The target was a RelE/ParE family toxin from a type II toxin-antitoxin system of Sphingobacteriaceae. Its binding site spanned a helix near the N-terminus, one face of a beta sheet, a loop rich in aromatic and acidic residues, and the C-terminal tail. Nothing was measured in a lab: the structures and the effects of mutations were all computed.

Target sequence: MELKIKYSRIAFRDLKDIYQFISRDSVRYAKKEIDDIRYAIKKLRLHPYRGKVFEYSDDEFTRELVFKNYRIIYDIADNKTIIILTIHHHSRSLGRNSAIDI

Starting minibinder sequence: MSEEQREKILEILREVLPALAPGYDPSKIDFDKLAEIVGDQLKKDPGADPYIIAIVLLSKIPLRPQ

Structure prediction before any mutation:
């Protein structure tokens, strides 16, 4: 059974930010990178549990898929829909300050 | 959790809510409680990204305007 893919507003913004960041060097590479990310996400329709359980959630349906330098955080909503919550570049903030020291 | 760290977490939560659900009444969210949850998770894993944690936490709340 294939699940439907939905993107949160944040996930759409993340893809746009990734595209814009890479496009500063190469529009061709930006397009290819977005296509590769979307393809990795599309494969979740057949294998929704491929990502590991998101370790900061008590919910086995919130998952994390690592693809290249991206962490793709998603939620399996019932048995019909995969919601992509955010697509985070592991080593940089794409215009946001996310550092909090302990 | 330091007061400075708590304020940073609160700022993140207030940024994430309208990004997920524009127009949702922020007075219906117990931000102090959510900040405590985020802070507890950062104690367990200091390398965690509080922005991602906030997104996941807020995504679990039914965020429709009434």
């Amino acid at each position: 059974m294939e699940l439907k893919i939905k993107y949160s507003r944040i996930a759409f913004r993340d893809l746009k930010d990734i595209y814009q960041f890479i496009s500063r060097d190469s529009v061709r590479y930006a397009k290819k990178e977005i296509d590769d990310i979307r393809y990795a996400i599309k494969k979740l329709r057949l294998h929704p549990y491929r990502g590991k359980v998101f370790e900061y959630s008590d919910d086995e349906f919130t998952r994390e898929l690592v693809f290249k330098n991206y962490r793709i955080i998603y939620d399996i909503a019932d048995n019909k829909t995969i919601i992509i919550l955010t697509i985070h570049h592991h080593s940089r903030s794409l215009g946001r300050n996310s550092a909090i020291d302990i | 959790m330091s007061e400075e760290q708590r304020e940073k977490i609160l700022e993140i939560l207030r940024e994430v809510l309208p990004a997920l659900a524009p127009g949702y009444d922020p007075s219906k969210i117990d931000f102090d409680k959510l900040a405590e949850i985020v802070g507890d998770q950062l104690k367990k894993d200091p390398g965690a990204d509080p922005y991602i944690i906030a997104i996941v936490l807020l995504s679990k709340i039914p965020l429709r305007p009434q």

The binder had three helices. The first rested against the target's Ile10, the end of the second met the target's Tyr56, and the third lay across the sheet. Each variant was made from the template, the best design up to that point, and compared with it.

When introduced into the starting binder, Ile53 to Leu had no effect on predicted binding. Isoleucine at this helix 3 position packed against the target's Tyr56, and leucine reached Phe54 as well, while the binder's Gln5 picked up the target's Ile102. Either aliphatic side chain apparently suited this aromatic patch. The template was unchanged.

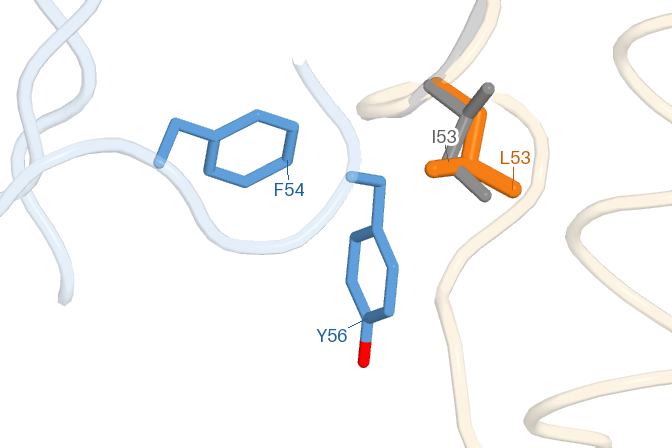
Ile53 to Leu beside the target's Phe54 and Tyr56, with the old side chain in gray, the new one in orange and target residues in blue. Here and below, any dashes link polar atoms that lie close in one sampled model; the description keeps to bonds found in a majority of the models.

For the variant combining Ile55 to Tyr and Val56 to Met, predicted affinity went down. In helix 3 of the template, Ile55 sat against the target's Ile10, Leu85 and Thr86, and Val56 against Phe54 and Thr62. The variant could not be placed reliably on the target. Both replacements were larger, so crowding against the sheet was a plausible cause, and neither was kept.

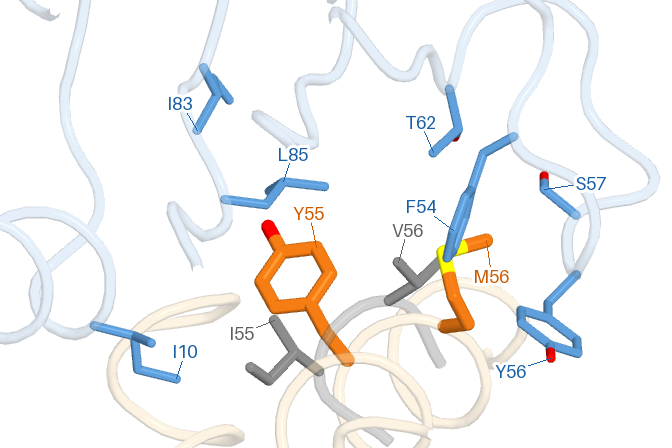
Ile55 to Tyr and Val56 to Met among target residues including Ile10, Phe54, Thr62 and Leu85.

Where Ala19 to Gly and Gln41 to Glu were made together, computed affinity slipped. Ala19 in helix 1 had touched the target's Ile10, while Gln41 in helix 2 had packed on the target's Tyr56 and hydrogen-bonded to its backbone. No dependable binding geometry emerged. Glycine removes a methyl group and loosens helices, and glutamate would bring negative charge to an acidic loop, so either could have been responsible. The pair was discarded.

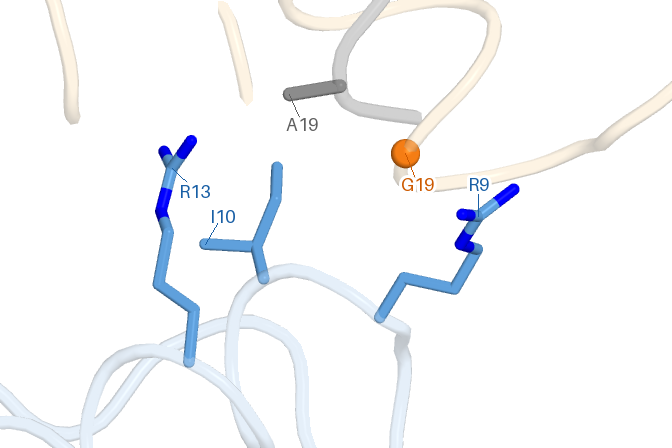
Ala19 to Gly near the target's Arg9, Ile10 and Arg13.

The Pro18 to Lys variant was predicted to bind better and became the template. Neither residue at this helix 1 position made steady contact with the target. Elsewhere, the binder's Ile12 and Pro50 gained packing on the target's Ile102, and Gln41 lost its backbone hydrogen bond. Proline disrupts helical hydrogen bonding, so replacing it may have let helix 1 settle better against the target's tail.

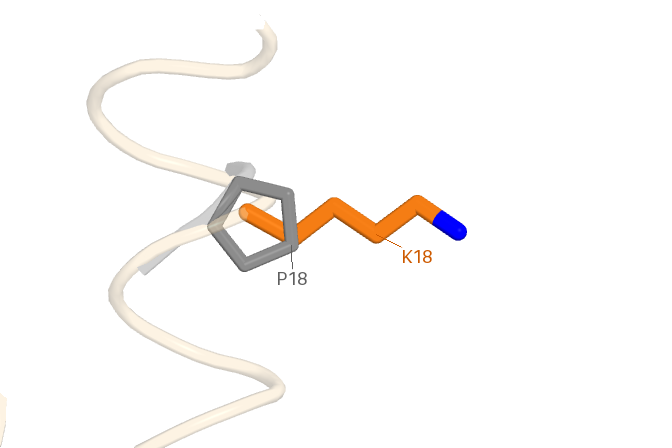
Pro18 to Lys, with no target residue near enough to be drawn.

With Leu20 to Tyr and Ile53 to Phe, the binder underperformed the template in the predictions. Tyr20 in helix 1 still met the target's Ile10, and Phe53 touched Phe54 in addition to Tyr56, but the binder's Ile12 lost Ile102. The rings may have been too bulky to seat well, although the contacts did not show which was at fault. Both were set aside.

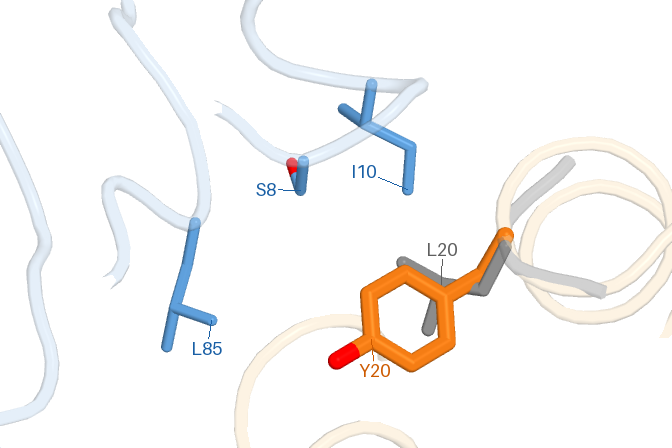
Leu20 to Tyr beside the target's Ser8, Ile10 and Leu85.

Ala48 to Val was paired with Lys60 to Glu, and the computed verdict was a large loss. Ala48, in the loop before helix 3, had packed on the target's Tyr56. Lys60 in helix 3 had formed a salt bridge with the target's Asp59 and a hydrogen bond with Thr62. The variant found no convincing position and was dropped. Charge reversal beside Asp59 was a likely cause, though the bulkier valine could have contributed.

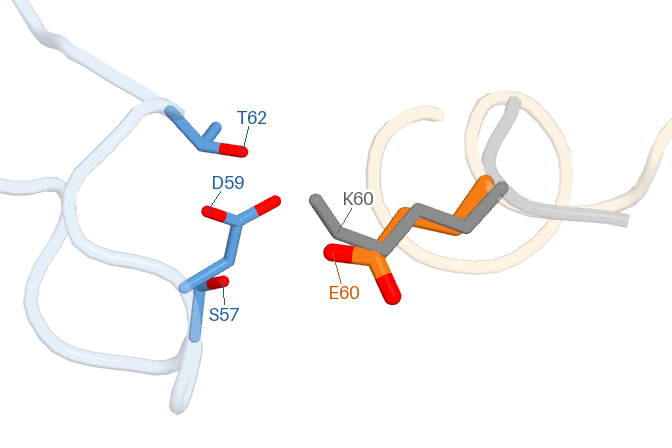
Lys60 to Glu near the target's Ser57, Asp59 and Thr62, with the variant laid onto the earlier design's pose.

Introducing Gln41 to Tyr and Ile53 to Val left modelled binding about the same. Tyr41 kept the packing on the target's Tyr56 and restored the hydrogen bond to its backbone, and Val53 still reached that ring. The binder's Ile12 lost the target's Ile102. The surroundings of Tyr56 seemed to accept some variety in uncharged side chains, and the template stayed.

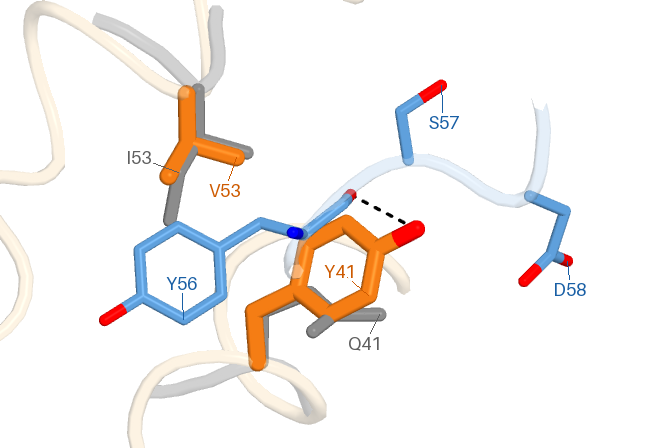
Gln41 to Tyr and Ile53 to Val around the target's Tyr56, Ser57 and Asp58.

For Ile53 to Leu, now on the template carrying Lys18, predicted affinity stayed about the same. Leucine again added the target's Phe54 to the contact with Tyr56. At the target's tail, the binder's Lys8 gained Ile100 while Ile12 lost Ile102. Touching another aromatic ring brought no evident benefit by itself, and the mutation was not adopted here.

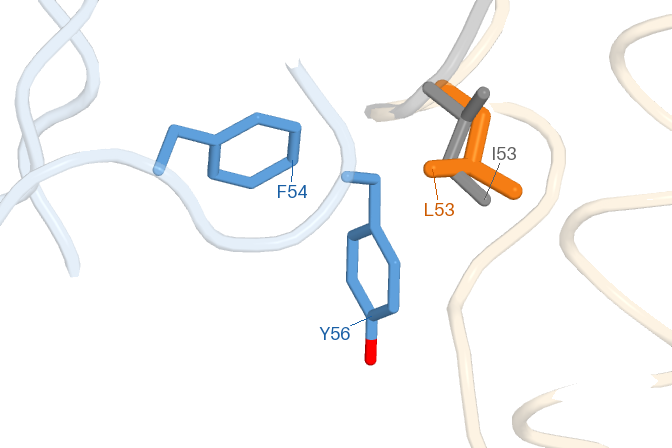
Ile53 to Leu next to the target's Phe54 and Tyr56.

Where Pro50 to Leu and Val56 to Ala were combined, the binder's expected affinity fell sharply. Pro50, at the start of helix 3, had packed on the target's Ile102, and Val56 on Phe54 and Thr62. The variant had no trustworthy placement and was discarded. Alanine may have left a gap over the sheet, and leucine may have disturbed the start of the helix. Both a larger and a smaller residue at 56 had now fared poorly, each alongside a second mutation.

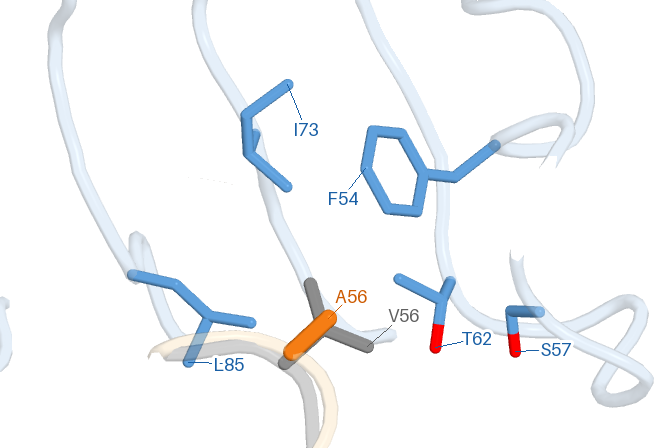
Val56 to Ala near the target's Phe54, Thr62, Ile73 and Leu85, with the variant laid onto the earlier design's pose.

The variant with Tyr51 to Val and Ser59 to Val was predicted to bind far worse and was dropped. In helix 3, Tyr51 had hydrogen-bonded to the target's Arg13, and Ser59 had sat against Leu85. The new arrangement was too uncertain to read contacts from. Valine could not make the tyrosine's bond, might have crowded Leu85, and is a modest helix former at either position.

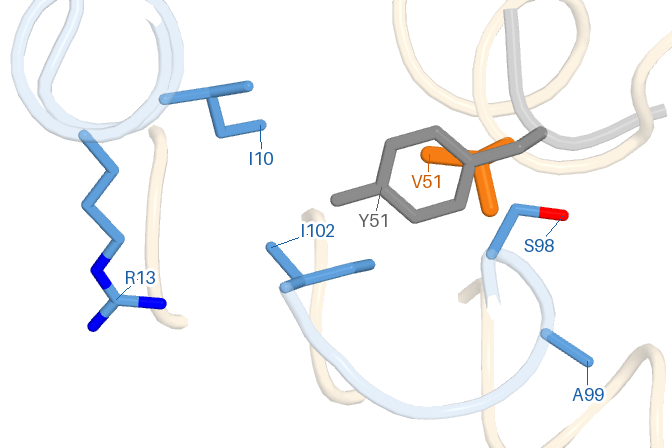
Tyr51 to Val near target residues including Ile10, Arg13 and Ile102.

With Asp49 to Asn and Ile53 to Leu, the binder outperformed the template in the predictions, and both mutations were carried forward. In the loop before helix 3, Asp49 had only grazed the target's His88, whereas Asn49 hydrogen-bonded to it. Leu53 packed on the target's Phe54 and Tyr56, the binder's Gln41 regained its backbone bond, and Pro50 picked up Ile100, though Ile12 lost Ile102. Leu53 alone had been neutral on this same template, which pointed to Asn49 or to the combination. A neutral amide may have suited this spot better than a carboxylate.

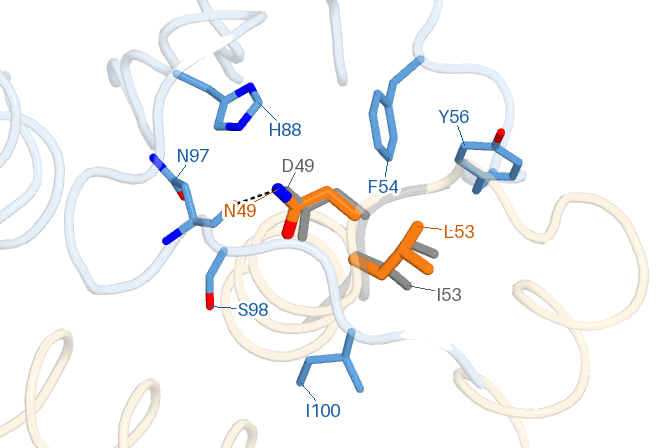
Asp49 to Asn and Ile53 to Leu with target residues including Phe54, Tyr56, His88 and Ile100.

For Leu20 to Asn together with Lys60 to Glu, the computed verdict was a heavy loss. Leu20 had packed on the target's Ile10, and Lys60 had hydrogen-bonded to Ser57 and Thr62 while pairing with Asp59. No credible complex was obtained, and the template stayed. Asparagine was a poor chemical match for Ile10, but Glu60 had now appeared in two severe losses with different partners, which strengthened the case for charge repulsion.

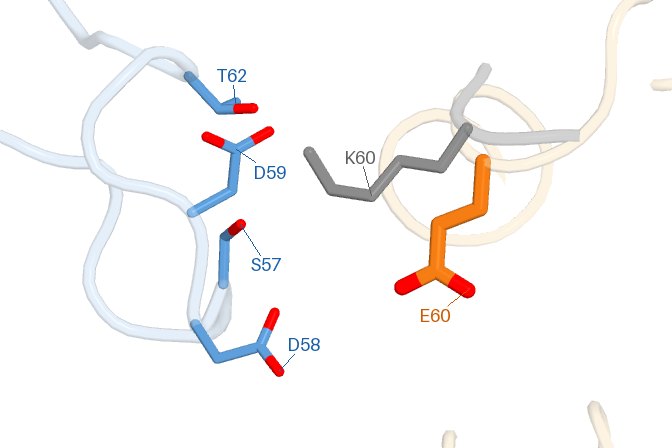
Lys60 to Glu beside the target's Ser57, Asp58, Asp59 and Thr62, with the variant laid onto the earlier design's pose.

When introduced alone, Glu15 to Ser made no real difference to predicted binding. This helix 1 glutamate only brushed the target's Arg96, and serine made no steady contact. The opposite charges had apparently contributed little without a close pairing. The template kept Glu15.

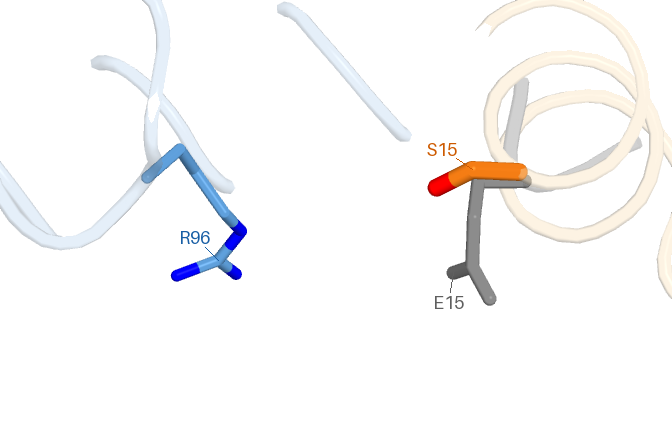
Glu15 to Ser near the target's Arg96.

For the variant with Tyr51 to Arg and Leu53 to Gly, predicted affinity went down steeply. Tyr51 had bonded to the target's Arg13 and packed on Arg96, while Leu53 had covered Phe54 and Tyr56. The variant could not be positioned with confidence and was rejected. Arginine would face like charges, and glycine would both strip away the packing on the aromatic patch and weaken helix 3.

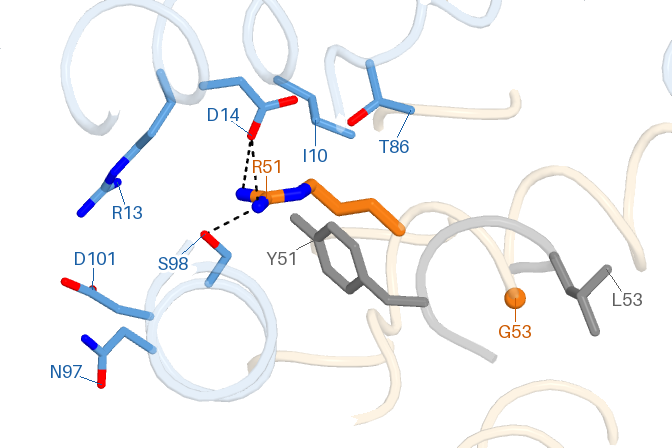
Tyr51 to Arg and Leu53 to Gly, with target residues including Ile10, Arg13, Thr86 and Asn97.

Where Ile9 to Thr accompanied Tyr51 to Arg, computed affinity was roughly preserved. Thr9 in helix 1 gave up the packing on the target's Ile102, and Arg51 lost the Arg13 and Arg96 contacts, only skimming Ile10. The binder's Gln5 also left Ile102, and Asn49 lost its bond to His88. The contacts did not explain why so little changed. The tolerance of Arg51 did suggest that Gly53 had been the main problem in the preceding variant. The template was retained.

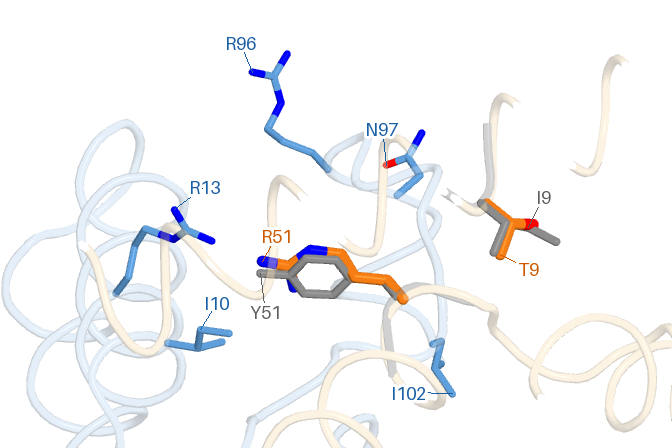
Tyr51 to Arg and Ile9 to Thr with the target's Ile10, Arg13, Arg96, Asn97 and Ile102.

The variant with Ile9 to Leu and Pro22 to Gln was expected to bind worse and was not kept. Leu9 still packed on the target's Ile102. In the loop after helix 1, Pro22 had rested against the target's Arg9, which Gln22 scarcely reached. Losing that contact or the proline's rigidity could have accounted for the decline, but the two mutations were not tested separately.

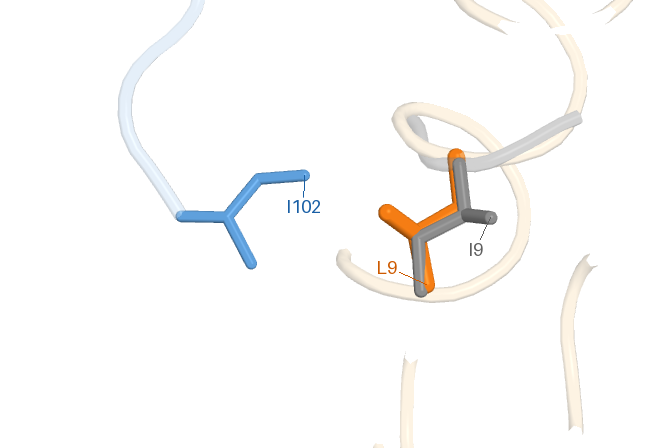
Ile9 to Leu beside the target's Ile102.

With Asp32 to Glu and Pro62 to Val, the binder far outperformed the template in the predictions and replaced it. Neither position, 32 in helix 2 or 62 at the end of helix 3, had steady target contact before or after. However, the binder's Leu63 now packed on the target's Ile83, and Arg64 formed salt bridges with Asp59 and Asp75. Removing the proline may have freed the binder's C-terminal end to lie along the sheet. Glutamate also favors helices more than aspartate does, so the credit could not be assigned to one mutation.

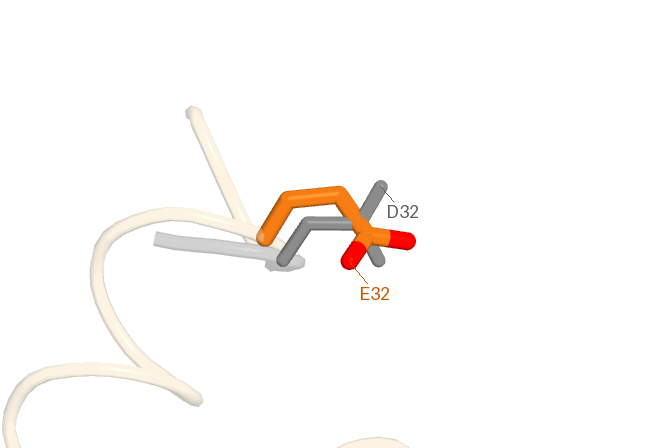
Asp32 to Glu, with no target residue within drawing distance.

Glu15 to Ser was combined with Leu20 to Val, and the computed verdict was neutral. Position 15 made no steady contact either way, and Val20 kept the packing on the target's Ile10. The binder's Pro65 gained the target's Ala77, while Lys8, Ile12 and Leu42 lost contacts with Asp101, Ile100 and Ile102, respectively. A smaller aliphatic residue seemed adequate at 20, and the template stayed.

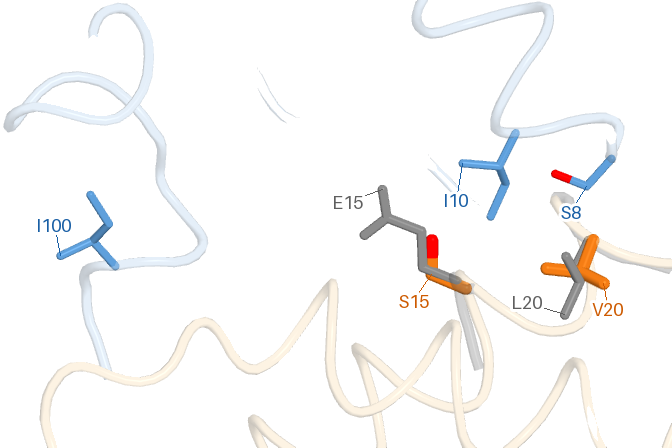
Leu20 to Val and Glu15 to Ser with the target's Ser8, Ile10 and Ile100.

The best design overall carried Pro18 to Lys, Asp32 to Glu, Asp49 to Asn, Ile53 to Leu and Pro62 to Val. It was predicted to bind far better than the starting design, with a confidently modelled interface.

Final sequence: MSEEQREKILEILREVLKALAPGYDPSKIDFEKLAEIVGDQLKKDPGANPYILAIVLLSKIVLRPQ

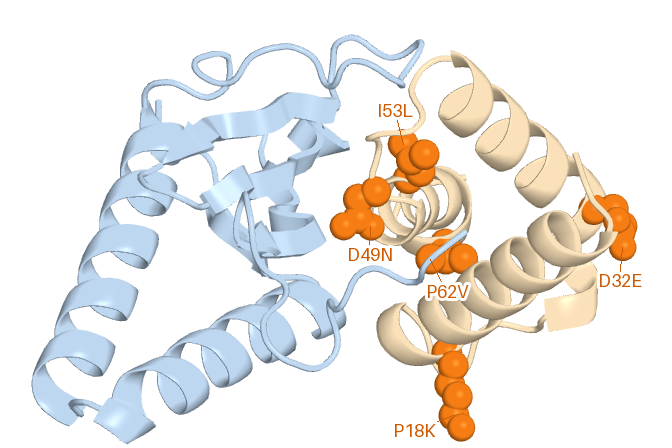
The whole final complex, with the target in pale blue, the binder in pale orange and the side chains that differ from the start as orange spheres.

The predictions favored a binder whose third helix carried the interface with moderately sized aliphatic side chains: Ile52 on the target's Phe54 and His88, Ile55 on Ile10, Leu85 and Thr86, Val56 on Phe54 and Thr62, and Leu63 on Ile83, with a small Ser59 against Leu85. Position 53 accepted isoleucine, leucine or valine against the target's Tyr56, which the binder's Gln41, Asp45 and Ala48 also surrounded. The binder's Ala19 and a leucine or valine at 20 covered the target's Ile10, with Pro22 against Arg9. Positive charge at binder positions 60 and 64 suited the acidic region around the target's Asp59 and Asp75. Asn49 was favored alongside Leu53, although its bond to His88 did not persist in the final model. Position 15, the Tyr51 hydrogen bond and individual contacts with the target's tail appeared more negotiable.

The predictions argued against glutamate at 60 and possibly 41, glycine at 19 or 53, resizing 55, 56 or 59, and aromatic residues at 20 and 53 together, though all of these came from paired mutations. They also favored replacing the helical prolines at 18 and, together with Asp32 to Glu, at 62, where residues with no steady target contact appeared to govern how well the rest of the binder reached the site.